# Minibinder substitutions against a bacterial mannitol repressor

Target, the mannitol repressor: MEDKNRFILKGKAVDRYFDLNDSLMEFHKLFTYESKDDRTIAILGGTFLEMILEHILYAFFPEDEKEVEEMMLFNQPLGNFSGKIKMCYCLGLIDKVIKDDLNLVRKIRNEFAHNLYASFENDKLKSWCLALKWHRVLISSTPPLEANARDYFRVGVNSLIMHLNGCVSIARAEKRTIKNDF

Starting binder: DIRKIYRILREIVKKADDVPEKFLADLEDQLRKIEENSDDEVVERFVEIWIVFFEDVIEIFNRFKDKRRER

Predicted structure:
Amino acid sequence: MEDKNRFILKGKAVDRYFDLNDSLMEFHKLFTYESKDDRTIAILGGTFLEMILEHILYAFFPEDEKEVEEMMLFNQPLGNFSGKIKMCYCLGLIDKVIKDDLNLVRKIRNEFAHNLYASFENDKLKSWCLALKWHRVLISSTPPLEANARDYFRVGVNSLIMHLNGCVSIARAEKRTIKNDF
Amino acid sequence: DIRKIYRILREIVKKADDVPEKFLADLEDQLRKIEENSDDEVVERFVEIWIVFFEDVIEIFNRFKDKRRER
């Protein structure tokens, strides 16, 4: 019975998790295609990481979907990528390495969104890609000299997705309950 | 069955050569926490997603090795 009393994703939470995983499978098809241009890769990476953070927050916040949805609206505290990153970190739902990598992806996505001539060959974008901690998935503590910034970005995003998808279920186990004093 | 799932994941990771032991330990810890807090269907979906994205990472890593050998 103890093993069966653990928090199980039920109802709306299960639907959200399956919806997330279906979206990740579609993302995988779009993201791994080698012929996609740099801007598409950067925008997709940022968009889907933000979506996973949104699911982590729904999993953790109390069962008051309306109140949580209002926080996610445009111009609300969680209506942007930066706010979601900061909230997940301050709630202890992601560690510092994950937070730092997510902020790098956010900066990369924003540069591609606002700079017509952005590419992974740009010095600033290349520097941000090389700062990702993708080595946690590979054995080398020193990145290969032959790696390019686009490859660093793809490894970094895929590594973050692998970890954060698991964080959704763990966050659900830590879900806050609404205080009901009166 | 978490031991069976873990064996499957270990076989996939072993094909990747040079994967850090800490990565395997972190995977085992995360999988255990998910299994303890989710029904079997959720665990199976997590594993499916994990495998797909891990194989993509390894494919990119292998291209680094191939580029190095071309020199």

All structures and effects on binding are computational judgments drawn from modelled interfaces, not measurements.

## The central helical face

Design 1 introduces Phe23Asn, Phe46Tyr and Val52Ala into the starting binder and is predicted to be advantageous. Tyr46, on binder helix 3, keeps the contact with target Gly166 and adds Asn165, plausibly because a hydroxyl-bearing ring suits that partly polar surface. Asn23, on helix 2, leaves target Val137 and Met162 for Arg136, while Ala52 still meets target Met25 and His28. No substitution can be credited alone, and all three carry forward in the incumbent, the best design so far.

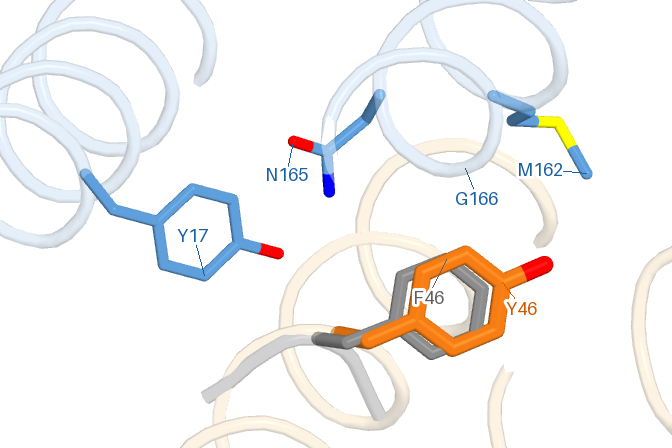
Phe46Tyr beside target Tyr17, Met162, Asn165 and Gly166, with the old side chain gray, the new one orange and target residues blue. Dashes in these pictures mark polar contacts in a single prediction; the text counts only contacts that most of the models share.

Design 2 adds Phe53Ser, Phe64Trp and Arg68Asn to the incumbent, and predicted affinity is lower. Phe53, midway along helix 3, sits among target Leu24, Phe27, His28, Asn158, Ile161 and Met162; serine reaches only Asn158 and Met162. Trp64 preserves packing against target Pro144 and Ala147, and Asn68 loses a marginal contact with target Glu146. The vacated hydrophobic pocket is a possible cause, though not an isolated one.

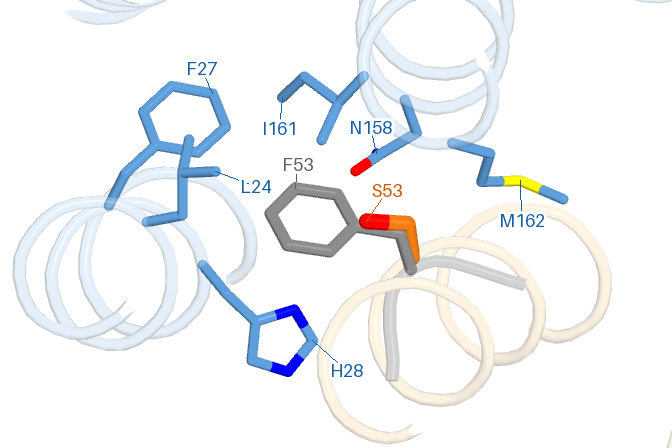
Phe53Ser among target Leu24, Phe27, His28, Asn158, Ile161 and Met162.

Design 3, with Lys22Asn and Ile49Met, is predicted to be severely damaging. Asn22 removes a positive charge near target Arg136, which should help, and Met49 lies against the same target Asn21, Leu24 and Met25 as isoleucine. The contacts do not explain so large a loss.

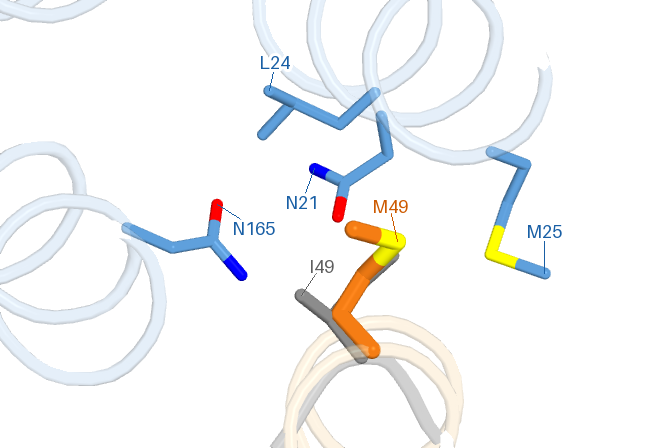
Ile49Met near target Asn21, Leu24, Met25 and Asn165.

## The ends of helix 3 and the neighboring helices

Design 4 pairs Glu41Lys with Phe61Tyr and has lower predicted affinity. Position 41, at the start of helix 3, stays against target Phe18 despite the charge reversal. Tyr61 keeps target Ile139, trades Trp134 for Pro144 and Val155, and forms a hydrogen bond to His135. That bond may not repay the cost of placing a hydroxyl among nonpolar groups, but Lys41 could equally be responsible.

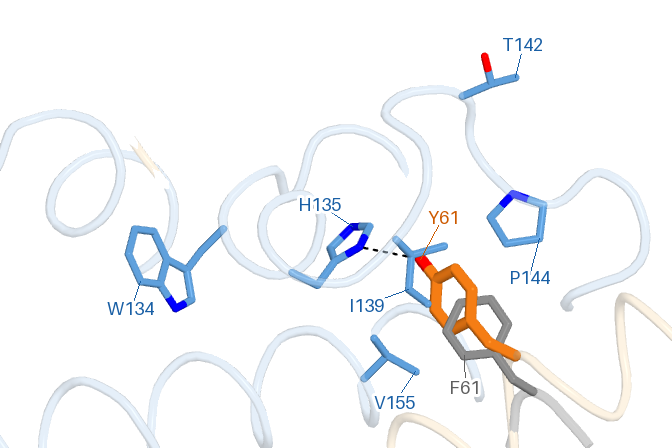
Phe61Tyr with target Trp134, His135, Ile139, Pro144 and Val155.

In design 5, Lys33Glu, Glu35Arg and Arg63Lys together are predicted to be damaging. Glu33, on helix 2, gives up the lysine's packing on target Ile170, and position 35 remains off the interface. Lys63 retains the salt bridge to target Asp151 and avoids the like charge of Arg154, but loses the bridge to Glu34. The binder also shifts, detaching its Gln30 from target His163 and Gly166.

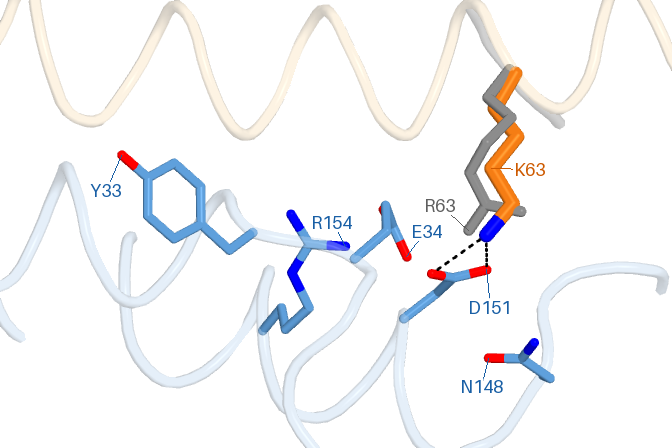
Arg63Lys near target Glu34, Asp151 and Arg154.

Design 6 combines Tyr46Arg and Ala52Ser, and predicted affinity falls sharply. Arg46 forms hydrogen bonds with target Asn165 and Ser169 but no longer covers Gly166. Ser52 bonds through its backbone to target His28 and leaves Met25. The pose shifts and binder Gln30 again loses its partners, suggesting that the new polar contacts substitute poorly for close nonpolar packing.

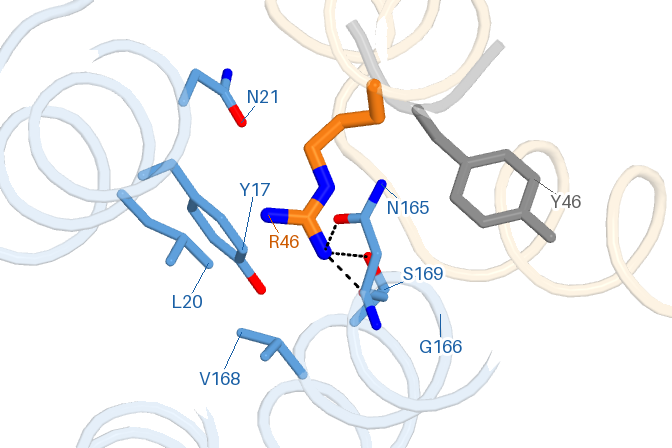
Tyr46Arg near target Asn165, Gly166 and Ser169.

Glu48Arg and Arg68Phe, in design 7, are predicted to be strongly damaging. Both helix 3 positions are peripheral: Arg48 loses a faint contact with target Met25, and Phe68 grazes target Pro144 instead of Glu146. The binder nevertheless repositions, bringing its N-terminal residues to the target while its Gln30 and Lys33 lose contacts. The local changes do not explain this movement.

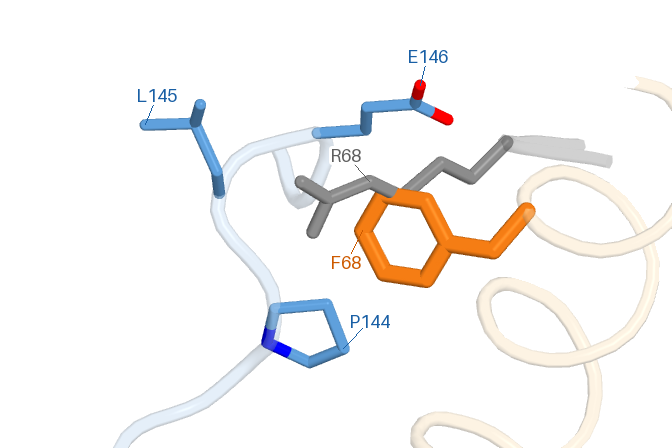
Arg68Phe near target Pro144, Leu145 and Glu146.

Design 8 carries Ile12Leu and Asp40Leu, and its predicted affinity is below the incumbent's. Leu12, on helix 1, loses a slight contact with target Leu138, and position 40 has no stable target partner in either form. Removing an aspartate from the start of helix 3 might disturb the binder's own structure, but this is conjecture.

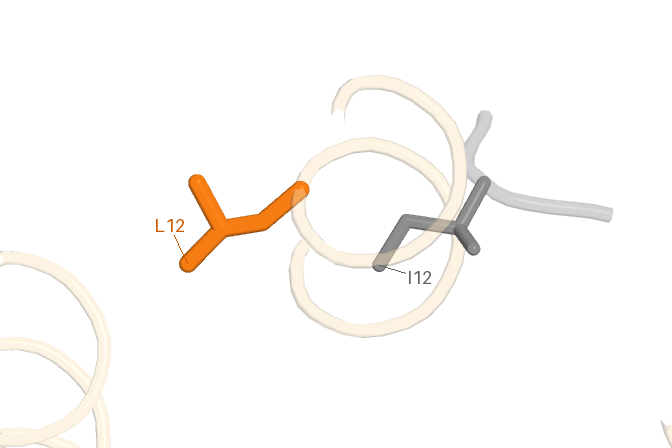
Ile12Leu, with the old binder overlaid on the new pose and no target residue close enough to draw.

Design 9 makes Leu24Tyr, Glu35Leu and Glu41Asp, a set predicted to be damaging. Positions 24 and 35 on helix 2 remain out of contact, and the shorter Asp41 still meets target Phe18. Binder Asp26 gains contacts with target Trp134 and His163 while binder Ile34 leaves target Gly166 and Ile170, so the effect may be indirect.

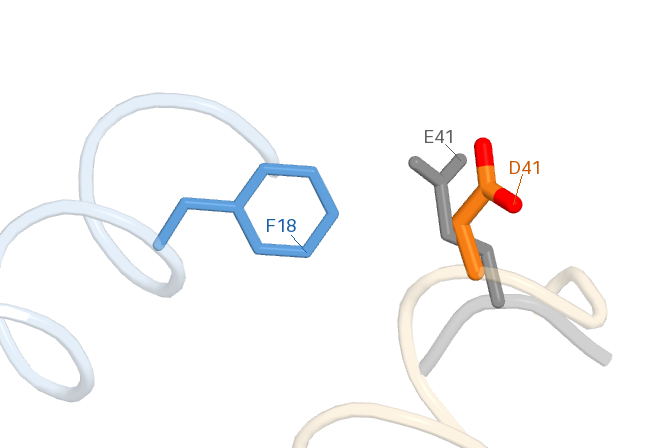
Glu41Asp beside target Phe18.

## Helix 2 and the aromatic pocket

Design 10 introduces Gln30Phe and Asn37Val on helix 2, and predicted affinity is higher. Phe30 surrenders the glutamine's hydrogen bond to the target His163 backbone but spreads across His163, Gly166, Cys167 and Ile170. Glycine's lack of a side chain probably leaves room for a flat ring. Val37 keeps target Ala173 and adds Ser169, while binder Asn23 and Tyr46 gain hydrogen bonds to the backbone of target Val137 and Met162, respectively. Both substitutions carry forward in the new incumbent.

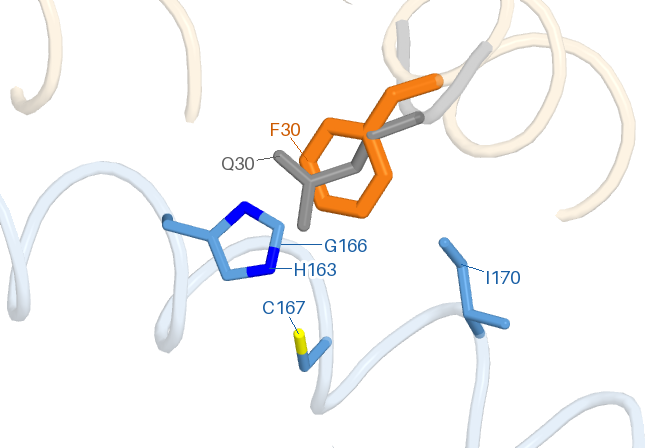
Gln30Phe against target His163, Gly166, Cys167 and Ile170.

Design 11, containing Ile49Val, Lys67Leu and Arg68Asn, is predicted to be damaging. Val49 keeps target Asn21, Leu24 and Met25, while Leu67 and Asn68 make no lasting contact. Binder Asn23 loses its hydrogen bond, and binder Arg45 leaves target Asn21. Isoleucine may fit position 49 better than either valine or methionine, although neither replacement is tested alone.

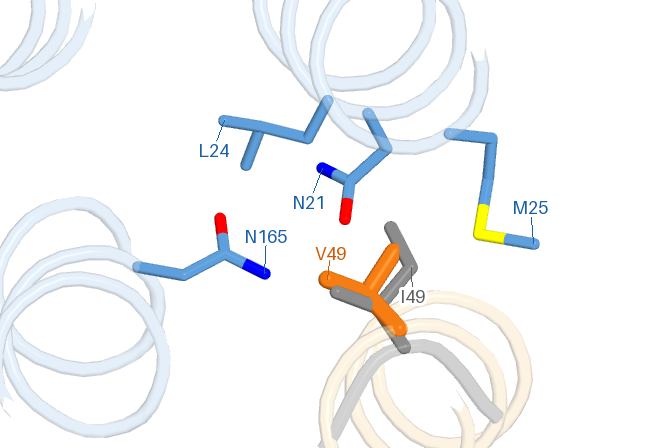
Ile49Val near target Asn21, Leu24, Met25 and Asn165.

With Phe30Gln and Phe53Ser, design 12 has much lower predicted affinity. Gln30 regains hydrogen bonding to target His163 but abandons Gly166, Cys167 and Ile170. Ser53 again reaches only target Asn158 and Met162. Removing both rings strips packing from two helices at once, which probably accounts for the size of the loss.

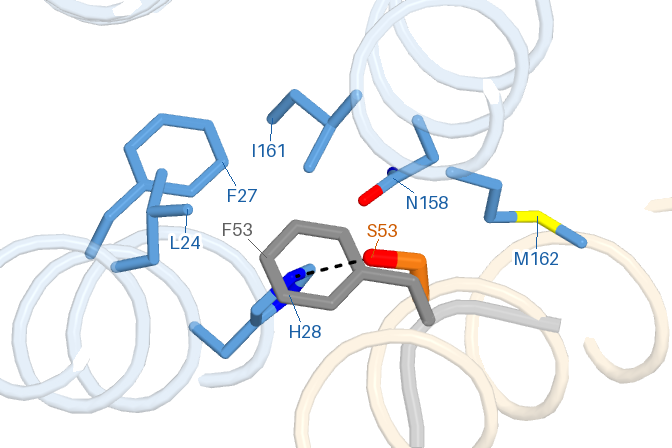
Phe53Ser at the site lined by target Leu24, Phe27, His28, Asn158, Ile161 and Met162.

Design 13 combines Asp18Ser, Phe53Ser and Phe61Leu and is predicted to be tolerated, roughly matching the incumbent without replacing it. Loop position 18 stays clear of the target, and Leu61 moves from target Ile139 and Val155 to Ser141 and Pro143. Ser53 loses most of the ring's packing but now forms a hydrogen bond to target His28, and binder Glu35 and Ser38 gain backbone bonds to target Arg6. These gains may compensate; in any case, Phe53 is not indispensable in every modelled context.

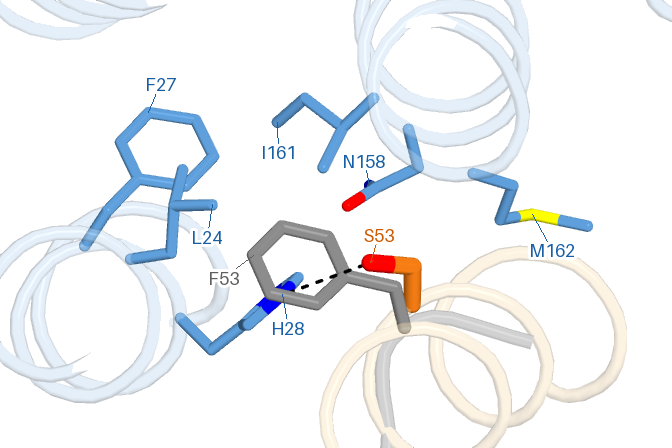
Phe53Ser with target His28, Asn158, Met162 and their neighbors.

## The loop after helix 1 and nearby contacts

For design 14, with Asn23Asp, Glu41Val and Lys67Ile, predicted affinity is lower. Asp23 still touches target Val137 but loses the hydrogen bond to its backbone, possibly because a carboxylate cannot donate one as an amide can. Val41 stays on target Phe18 and Ile67 gains target Ala147, but binder Val42 leaves Phe18.

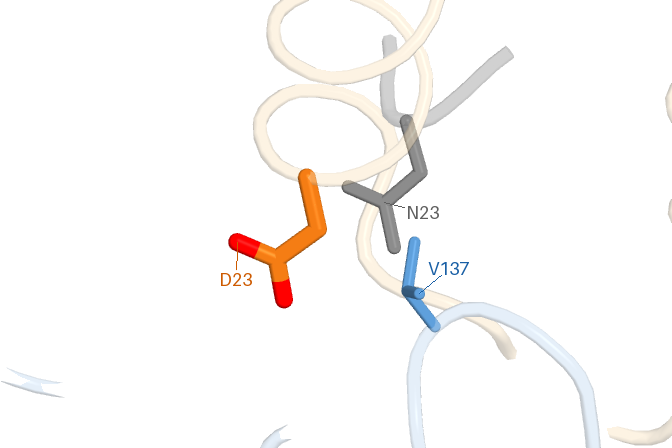
Asn23Asp beside target Val137.

Design 15 brings together Asp18Thr, Glu41Gln and Lys67Glu and is predicted to be damaging. Thr18 only brushes target Ser140, and Glu67 finds no partner. Gln41 is barely in reach of target Phe18, which binder Val42 also leaves. Looser packing there may contribute, although design 13 tolerates the same loss at Val42.

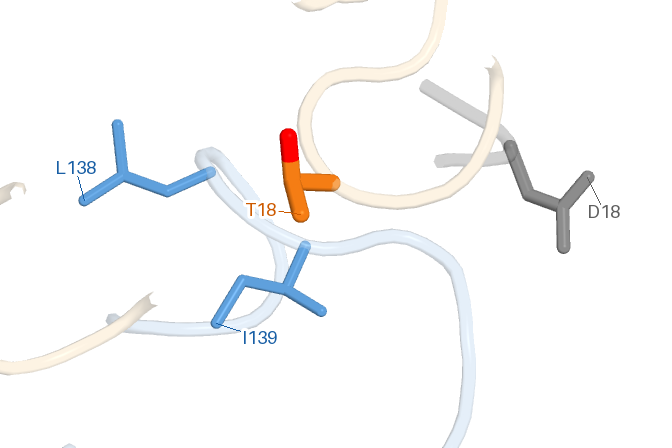
Asp18Thr near target Leu138 and Ile139, with the old binder overlaid on the new pose.

Design 16 makes Ala16Val, Val19Phe and Phe30Leu, and predicted affinity drops. In the loop, Val16 skims target Ile139 instead of Leu138, and Phe19 settles more firmly against Leu138. Leu30 only grazes target His163 and Ile170, losing Gly166 and Cys167. As with glutamine, the likely shortcoming is incomplete coverage of this patch, so hydrophobicity alone seems insufficient.

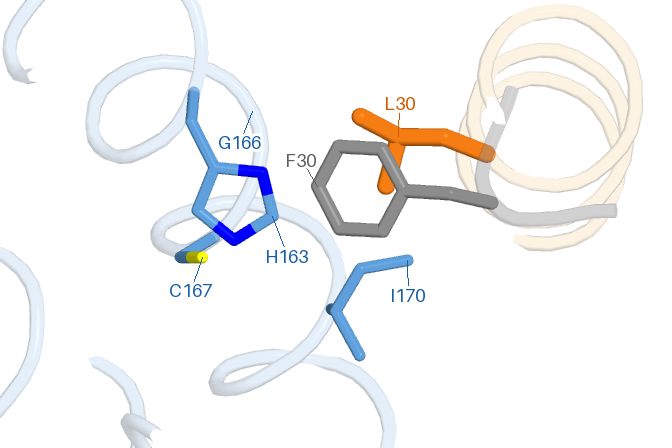
Phe30Leu near target His163, Gly166, Cys167 and Ile170.

## The interface as a whole

Design 10 is the best overall, with a confidently modelled interface and much higher predicted affinity than the starting binder. It carries Phe23Asn, Gln30Phe, Asn37Val, Phe46Tyr and Val52Ala.

Final binder: DIRKIYRILREIVKKADDVPEKNLADLEDFLRKIEEVSDDEVVERYVEIWIAFFEDVIEIFNRFKDKRRER

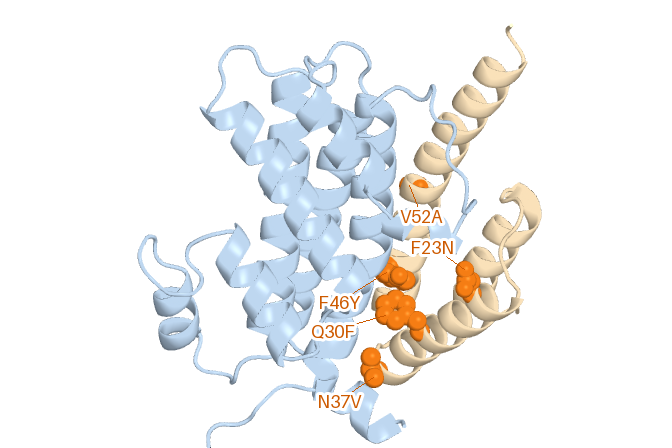
The final complex, with the target pale blue, the binder pale orange and side chains that differ from the start as orange spheres.

The predictions favor a binder that covers the target helix from Met162 to Ala173 with aromatic rings at positions 30 and 46, flanked by aliphatic Ile34 and Val37. Along helix 3 they favor isoleucine at 49 and, less strictly, phenylalanine in the pocket at 53. Binder Val42, Trp50, Phe54, Val57, Ile60, Phe61 and Phe64 extend the nonpolar face, though most are never varied.

At the margins, the favored design has an amide at 23 for the target Val137 backbone, Glu41 against target Phe18, and Asp56 bonded to target His28. Binder Lys33, Arg45 and Arg63 pair with target Glu174, Asp22 and Asp151, respectively.

The predictions argue against trading the rings at 30 or 46 for flexible polar side chains, even when hydrogen bonds result, and against removing Phe30 and Phe53 together. They also caution against treating peripheral positions as free to change. Because substitutions are always tested in groups, each preference for a single position remains an inference.